# Editing a minibinder against a ChsH2 OB-fold protein

How does a small protein grip a surface that mixes exposed β-strand backbone, aromatic rings and charged side chains? Each needs a different kind of partner, and any polar group that gets buried must be compensated for the water it loses. That is the problem posed by this site on a ChsH2 C-terminal OB-fold domain-containing protein from Azospirillaceae. All structures and effects on binding described here are computed predictions, not laboratory measurements.

Target sequence: MEGRPLADHVFTWPSDNPALIGGVDSRGRLRFPFMGRPGETPVELAREGLLWSWTVQRFLPKQPPYLGRETKGEFRPFALGYVELPGQVRVETRLVDCAPEQLRIGMPMRLTIRPLFRDEQGQDLLMFAFQPVA

Starting binder: DKDVKVLTVIVKNFNDKPGSKYVVENDGDRYLLKVLRRYSFFGDRAALLEVTDLDTGIIYINIWALDNKLSDSEDEIYKFETAIFRA

In silico complex, binder last:
Amino acid sequence: MEGRPLADHVFTWPSDNPALIGGVDSRGRLRFPFMGRPGETPVELAREGLLWSWTVQRFLPKQPPYLGRETKGEFRPFALGYVELPGQVRVETRLVDCAPEQLRIGMPMRLTIRPLFRDEQGQDLLMFAFQPVA
Amino acid sequence: DKDVKVLTVIVKNFNDKPGSKYVVENDGDRYLLKVLRRYSFFGDRAALLEVTDLDTGIIYINIWALDNKLSDSEDEIYKFETAIFRA
Repeated sequence: MEGRPLADHVFTWPSDNPALIGGVDSRGRLRFPFMGRPGETPVELAREGLLWSWTVQRFLPKQPPYLGRETKGEFRPFALGYVELPGQVRVETRLVDCAPEQLRIGMPMRLTIRPLFRDEQGQDLLMFAFQPVA
Repeated sequence: DKDVKVLTVIVKNFNDKPGSKYVVENDGDRYLLKVLRRYSFFGDRAALLEVTDLDTGIIYINIWALDNKLSDSEDEIYKFETAIFRA
């Protein structure tokens, strides 16, 4: 997949099997994302989880902070929400390859890396999302 | 089969500051919305809400996208459509 990660150290990249990067703090608590704070150890998170909650962004969001560059006429609604990774953390994420009608609380979801945005030069910026397990 | 309810509500001048509260109606039922947490995913904005049905006392939790203003007036009117589930 061409393009560069929107942010460093959020997910393993390049990789044939990417994973989100969490952090274990000095008290043993697991958080996402890994922040690189003193005493924080990076860990790879599970690649599958359960949909915990979801919503749909139906209108072009205000810029800033929205990173998309589409015009109002080009905008298409997108799903976002939380995916609960078993025994780990609840991750804020876009939800892809799903119509809202298909979404069910508790359904299996898997990590995917997608070109969700573009930079000022029109080059793809990669970010993680979750999709239904097919 | 989970206690999931779909709400469509309109909120005037929504503020995603934790602790903010709004009373709204949906199909004659009244709800208290309380913002619990800001959600931010690299420029995507939403809020995690506690939603109390004011007639039954049932409490739901959900994430709500911060939808666009629906009006040209100084008062911002937001439309929220989402599934909520019993806490």

Each variant is made from, and compared with, the baseline, meaning the best design so far. Edited residues always belong to the binder.

## Asp67Met

Q: What does Asp67Met do in the loop after strand 5?

A: It comes out far behind in the prediction and is dropped. Asp67 only grazes the target's Gln57 and Phe59, yet with methionine no reliable complex is modelled. Such light contacts do not explain the loss, though aspartate may help shape the loop.

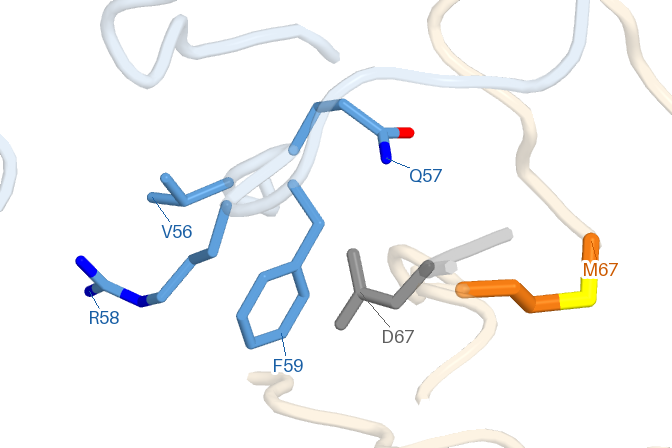
Asp67Met laid onto the earlier design's pose, with the old side chain gray, the new one orange and target residues Val56 to Phe59 blue. The close-ups each come from a single predicted structure, whose polar contacts are dashed; only those that persist from model to model count as bonds in the text.

## Asn68Phe + Thr82Tyr

Q: How do two new aromatic rings, Asn68Phe + Thr82Tyr, fare?

A: The pair is predicted to weaken binding greatly, so the baseline stands. In the loop, Asn68 rests against the target's Phe59 and hydrogen-bonds to its backbone, while Thr82 on strand 6 bonds to the backbone of the target's Trp54. Large rings probably cannot reproduce these close polar contacts, but the variant's placement is uncertain and neither edit can be blamed alone.

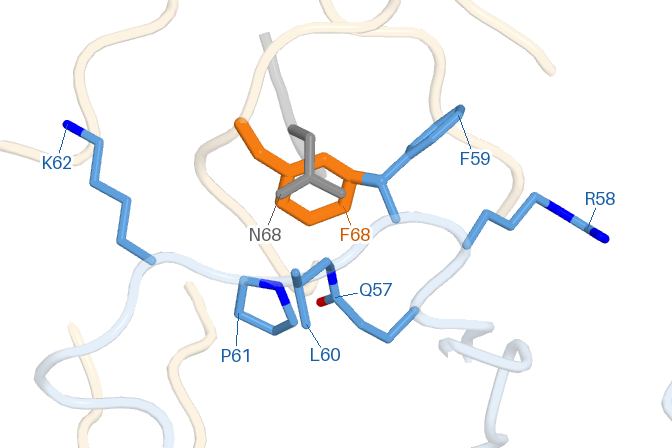
Asn68Phe beside target residues Gln57 to Lys62.

## Ile63Ser

Q: What follows when Ile63Ser makes a strand 5 side chain small and polar?

A: The variant falls far behind in the prediction and is set aside. Ile63 nestles among the target's Ser53, Trp54, Thr55, Gly81 and Tyr82. With serine no convincing complex emerges, likely because too little hydrocarbon remains to cover this patch.

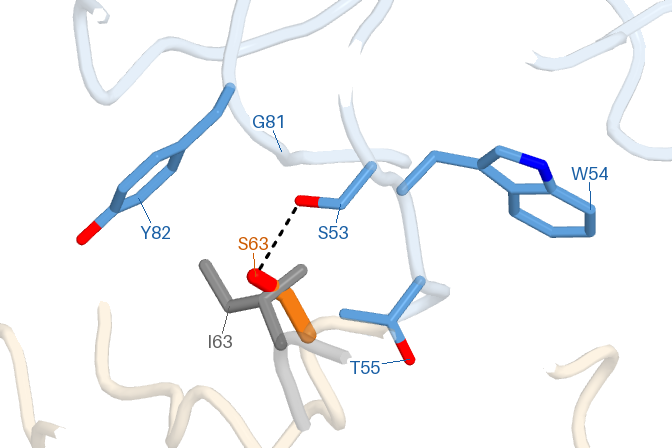
Ile63Ser with the target's Ser53, Trp54, Thr55, Gly81 and Tyr82.

## Tyr39Arg + Arg45Lys

Q: What is the effect of Tyr39Arg + Arg45Lys, on strands 3 and 4?

A: Predicted binding is much weaker, and neither edit is kept. Tyr39 lies against the target's Tyr82 and Glu92, and the binder's Arg45 against the target's Pro65. A flexible arginine may be a poor substitute for a flat ring, but the variant cannot be placed reliably and the two effects cannot be separated.

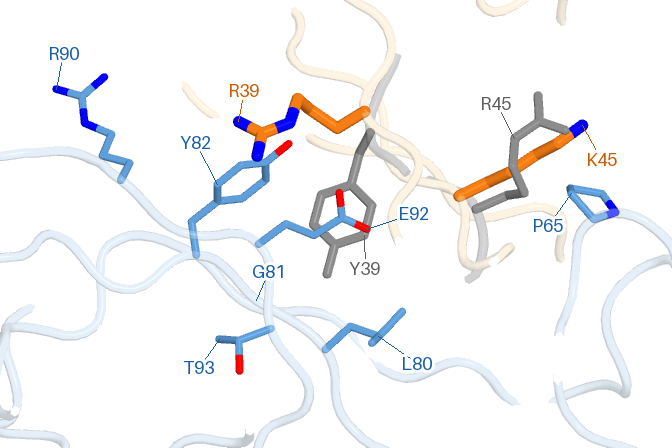
Tyr39Arg + Arg45Lys near the target's Pro65, Tyr82 and Glu92.

## Phe85Arg

Q: How does Phe85Arg, trading a ring for a charge on strand 6, compare?

A: It is predicted to strengthen binding and joins the baseline. Like phenylalanine, arginine lies against the target's Trp52, and a cation can pair favorably with an indole ring while tolerating water. Elsewhere, the target's Glu92 gains a salt bridge from the binder's Arg37 and contact with the binder's Phe41, so the benefit may be partly indirect.

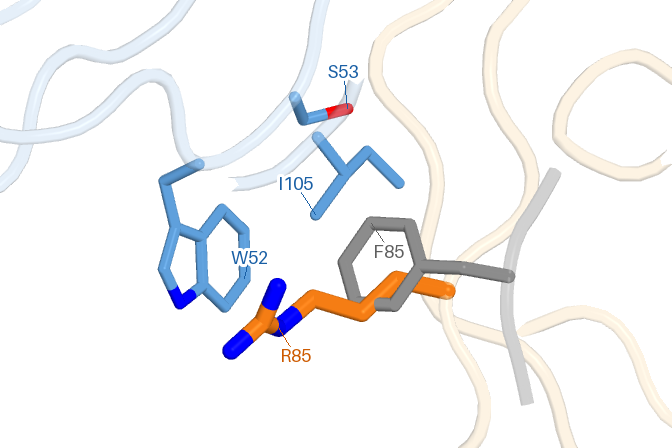
Phe85Arg with the target's Trp52, Ser53 and Ile105.

## Asp67Lys

Q: What happens when Asp67Lys reverses a charge in the loop?

A: It lands far behind in the prediction and is discarded. In this baseline, Asp67 makes a backbone hydrogen bond to the target's Gln57 and touches its Pro61. The lysine variant has no well-defined binding position. Repulsion from the target's nearby Arg58 and Lys62 could contribute, although the methionine result suggests that losing aspartate is costly in itself.

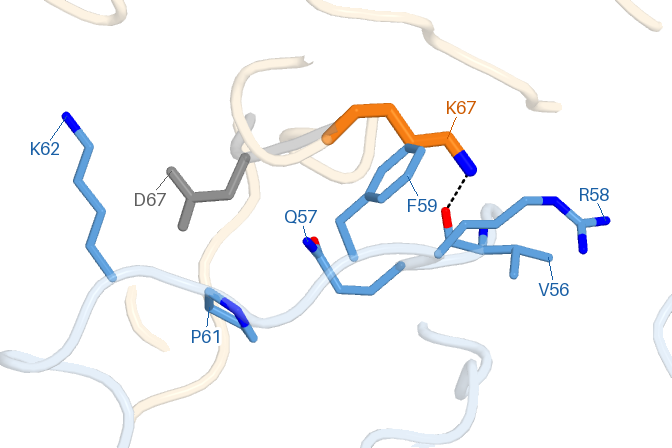
Asp67Lys near the target's Gln57, Arg58, Pro61 and Lys62.

## Asp44Glu

Q: What does one extra methylene, Asp44Glu, do on strand 4?

A: It is predicted to weaken binding sharply, so aspartate stays. Asp44 touches the target's Phe78 and forms a salt bridge with its Arg94. Glutamate keeps both contacts and also reaches the target's Tyr66 and Leu80. The contacts do not account for the result, though the longer chain may fit only with strain.

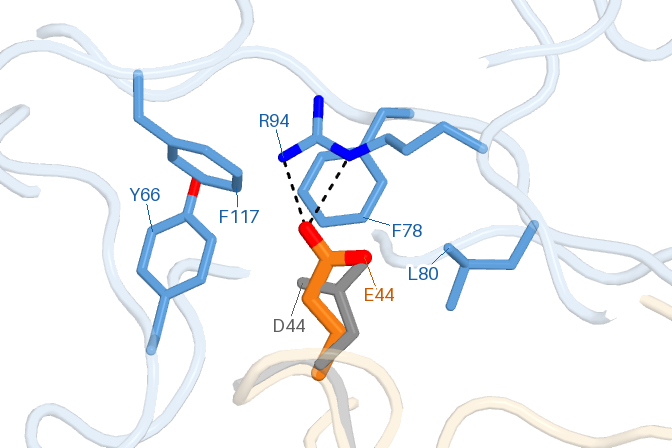
Asp44Glu among the target's Tyr66, Phe78, Leu80 and Arg94.

## Tyr39Gln + Ile63His

Q: Where does Tyr39Gln + Ile63His leave the design?

A: Far behind in the prediction, with the baseline unchanged. Tyr39 and Ile63 both lean on the target's Tyr82, and their more polar replacements yield no dependable complex. Lost hydrophobic cover is a plausible cause, but each edit's share is unknown.

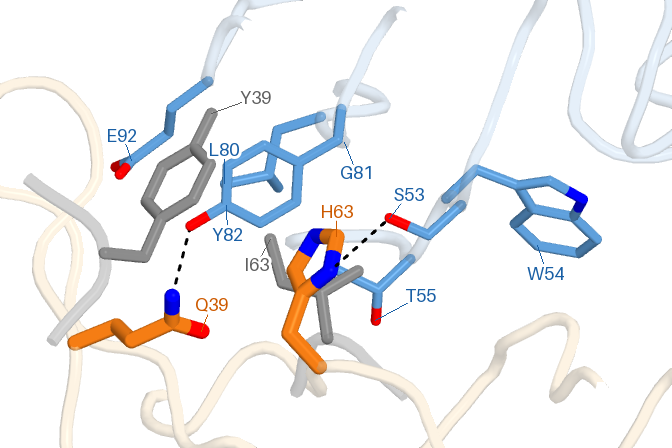
Tyr39Gln + Ile63His with the target's Ser53, Trp54, Thr55, Tyr82 and Glu92.

## Asn68Leu

Q: How does the loop respond to Asn68Leu, a nonpolar swap of similar size?

A: Binding is expected to be far weaker, and asparagine is retained. Asn68 hydrogen-bonds to the target's Gln57 and to the backbone of its Val56 and Arg58. Leucine has no amide with which to make such bonds, which probably explains why the variant finds no clear place on the target.

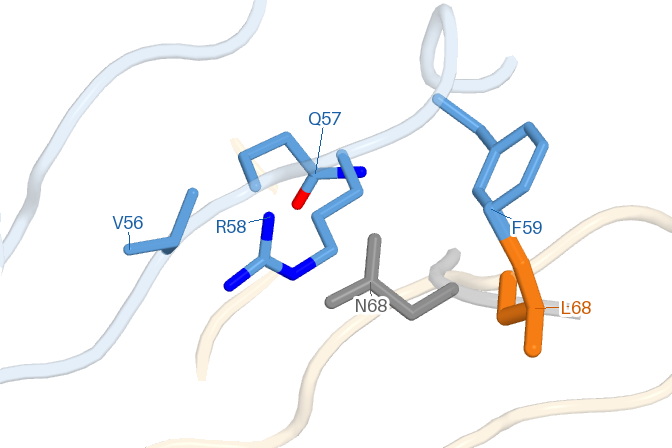
Asn68Leu beside target residues Val56 to Phe59.

## Glu81Asn

Q: What comes of Glu81Asn on strand 6?

A: The prediction puts it far behind, so it is not adopted. Glu81 forms a salt bridge with the target's Arg58 and a backbone hydrogen bond with its Thr55. Asparagine, shorter and neutral, cannot supply that charge pair, a likely reason why the modelled complex becomes unreliable.

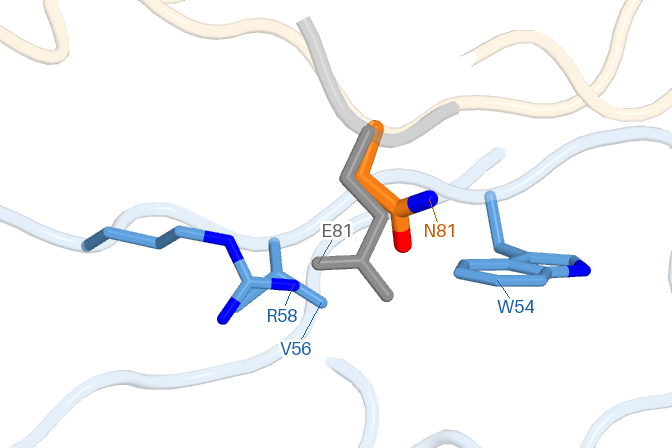
Glu81Asn with the target's Trp54, Val56 and Arg58.

## Asp44Thr

Q: How does Asp44Thr, a short neutral option on strand 4, perform?

A: It comes out behind in the prediction and is left out. Threonine touches the target's Gln57 and Leu80, giving up aspartate's contact with its Phe78 and the salt bridge to its Arg94. The binder's Arg45 also leaves the target's Pro65. The missing charge may matter, but glutamate keeps the bridge and suffers more, so length seems important too.

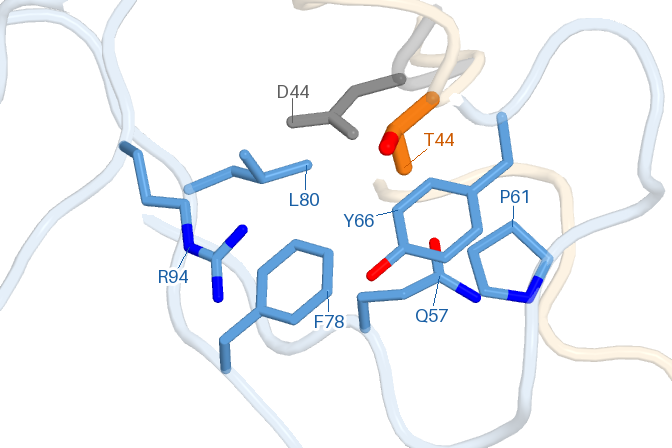
Asp44Thr among the target's Gln57, Phe78, Leu80 and Arg94.

## Thr82Ser

Q: What does removing a methyl group through Thr82Ser do?

A: The edit is predicted to weaken binding, and threonine remains. Serine preserves the hydrogen bond to the backbone of the target's Trp54 and adds contact with its Thr55, so the interface offers no clear explanation. Threonine's greater preference for β-strands may help steady strand 6.

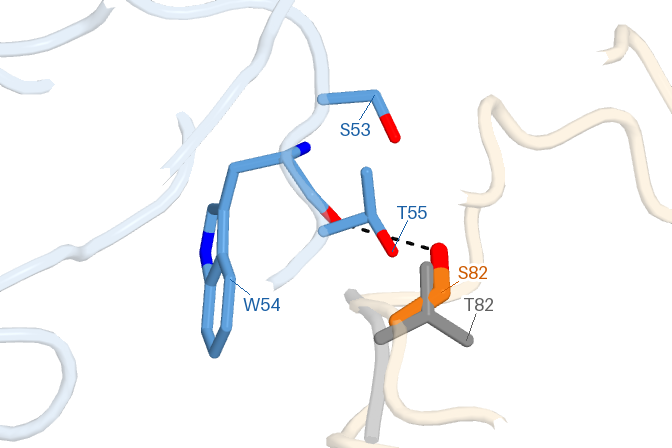
Thr82Ser opposite the target's Ser53, Trp54 and Thr55.

## Ala65Glu

Q: What results from Ala65Glu on strand 5?

A: A large loss in predicted binding, so the baseline keeps alanine. Ala65 sits against the target's Gln57, and the glutamate variant cannot be positioned with any certainty. There may be too little room, or too little water, for a long charged group so near the target's strand.

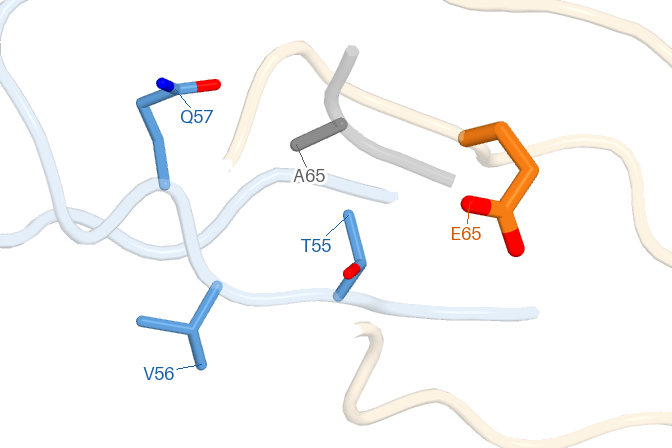
Ala65Glu beside the target's Thr55, Val56 and Gln57.

## Trp64Ile

Q: What results from Trp64Ile, one position earlier on that strand?

A: It comes out far ahead in the prediction and enters the baseline alongside Phe85Arg. Both side chains merely brush the target's Thr55, so the effect is probably indirect: β-branched isoleucine may let the sheet settle better than bulky tryptophan does. The binder's Ala83 gains a backbone hydrogen bond to the target's Ser53, and the binder's Val4 and Phe41 reach the target's Ile105 and Phe32, respectively. The salt bridge from the binder's Arg37 is lost.

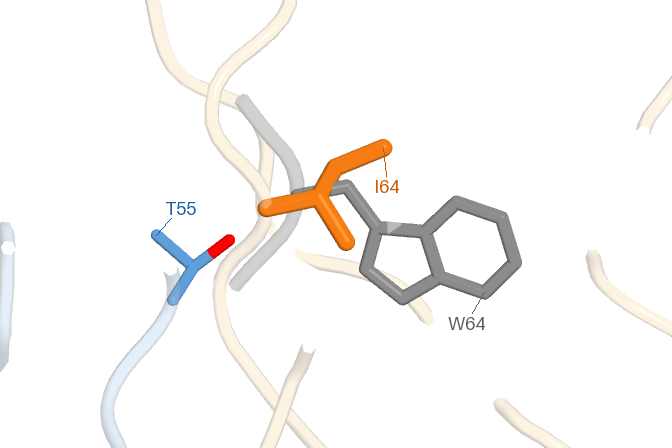
Trp64Ile next to the target's Thr55.

## Asp67Phe

Q: How does Asp67Phe, an aromatic ring in the loop, turn out?

A: Predicted binding drops steeply, and the edit goes no further. Phenylalanine only skims the target's Gln57 and Phe59, without aspartate's backbone hydrogen bond or its contact with the target's Pro61. The binder's neighboring Asn68 also loses a bond to the backbone of the target's Phe59, which fits the idea that aspartate organizes this loop.

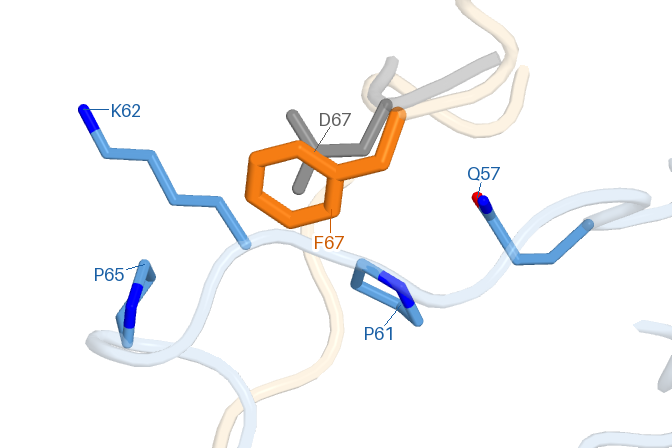
Asp67Phe near the target's Gln57, Pro61, Lys62 and Pro65.

## Asn62Gly + Leu70Ile

Q: What does Asn62Gly + Leu70Ile do across strand 5 and the following loop?

A: The pair comes out ahead in the prediction, and both edits are carried forward. Gly62, like asparagine, hardly meets the target's Ser53, while Ile70, like leucine, rests on the target's Phe59. The binder's Asp67 gains contact with the target's Lys62, and the binder's Thr82 loses its hydrogen bond to the target's Trp54. These shifts give no evident cause, and neither edit can be credited alone.

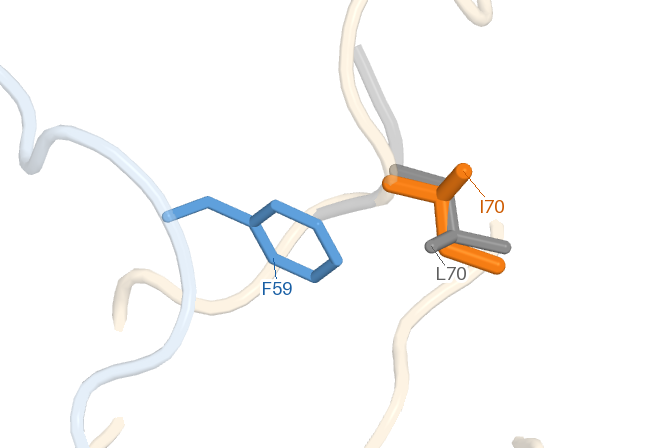
Leu70Ile beside the target's Phe59.

## Thr82Phe

Q: How does Thr82Phe, a ring on strand 6, compare?

A: It runs about level in the prediction, so the baseline holds. Thr82 now has only glancing contact with the target, which may be why its hydroxyl is dispensable. Phenylalanine, also comfortable in strands, lies against the target's Thr55, while the binder's Ile63 loses its hold on the target's Ser53.

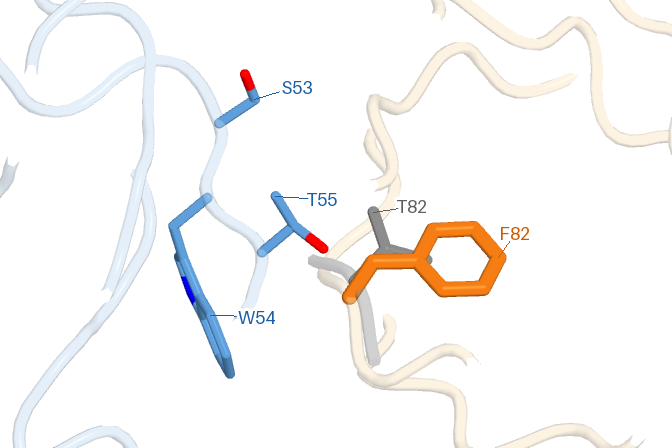
Thr82Phe opposite the target's Ser53, Trp54 and Thr55.

## Ser40Asn

Q: What is the effect of Ser40Asn on strand 3?

A: Predicted binding is essentially unchanged, and serine stays. Asparagine settles against the target's Pro65, which serine scarcely reaches, and the binder's Phe41 picks up the target's Thr93. The binder's Glu81 loses a main-chain hydrogen bond with the target's Val56, so gains and losses may cancel.

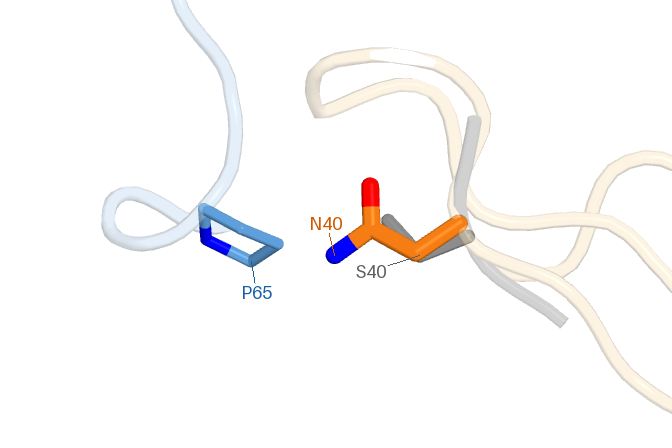
Ser40Asn next to the target's Pro65.

## Ile63Tyr

Q: What happens when Ile63Tyr enlarges this strand 5 side chain?

A: It roughly ties with the baseline in the prediction and is not taken up. Tyrosine covers the same patch as isoleucine, extends to the target's Leu80 and hydrogen-bonds to its Glu92. However, the backbone bond to the target's Ser53 disappears, as does that between the binder's Glu81 and the target's Val56. Set beside serine, this suggests that the position needs substantial nonpolar surface but accepts different shapes.

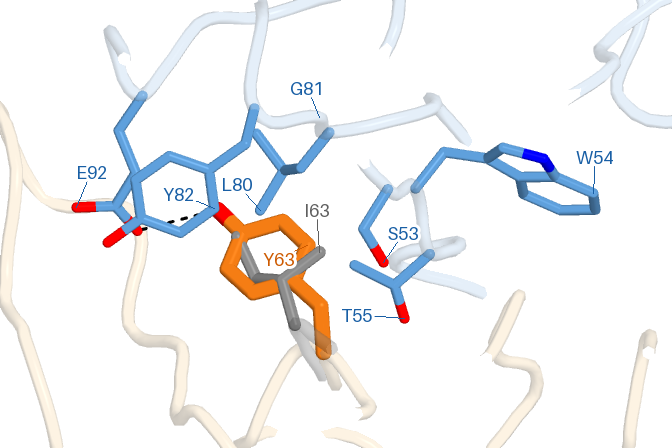
Ile63Tyr among the target's Ser53, Trp54, Thr55, Leu80, Tyr82 and Glu92.

## The final design and what the target wants

The best design overall carries Asn62Gly + Trp64Ile + Leu70Ile + Phe85Arg. It comes out far ahead of the start in the prediction, and its interface is modelled with confidence.

Final binder: DKDVKVLTVIVKNFNDKPGSKYVVENDGDRYLLKVLRRYSFFGDRAALLEVTDLDTGIIYIGIIALDNKISDSEDEIYKFETAIRRA

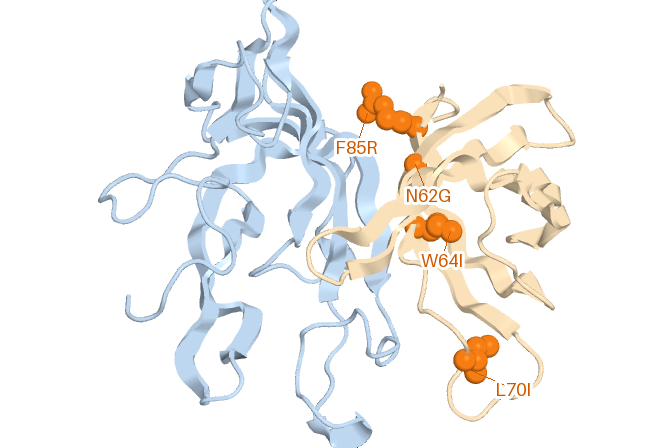
The whole final complex, with the target pale blue, the binder pale orange and side chains that differ from the start as orange spheres.

The predictions favor a binder whose strands 5 and 6 hydrogen-bond along the target's strand from Trp52 to Gln57. On the binder's side, they favor a large, mostly nonpolar residue at 63 (isoleucine or tyrosine), alanine over glutamate at 65, and isoleucine over tryptophan at 64, even though that side chain hardly meets the target. Binder Tyr39 covers the target's Tyr82, although no variant tests it alone.

Around this core, the preferred chemistry is polar and specific. The binder's Asp44 pairs with the target's Arg94, its Glu81 with the target's Arg58, and its Arg85 with the target's Trp52. In the binder's loop, Asp67 and Asn68 supply hydrogen bonds around the target's Gln57. Binder positions 40 and 82 have some latitude, accepting asparagine and phenylalanine respectively, though serine at 82 is disfavored.

The predictions argue against long or bulky side chains at binder position 67, nonpolar ones at 68, a small polar one at 63, replacing the acid at 44 or 81 with a short neutral residue, and lengthening the acid at 44, even when that adds contacts.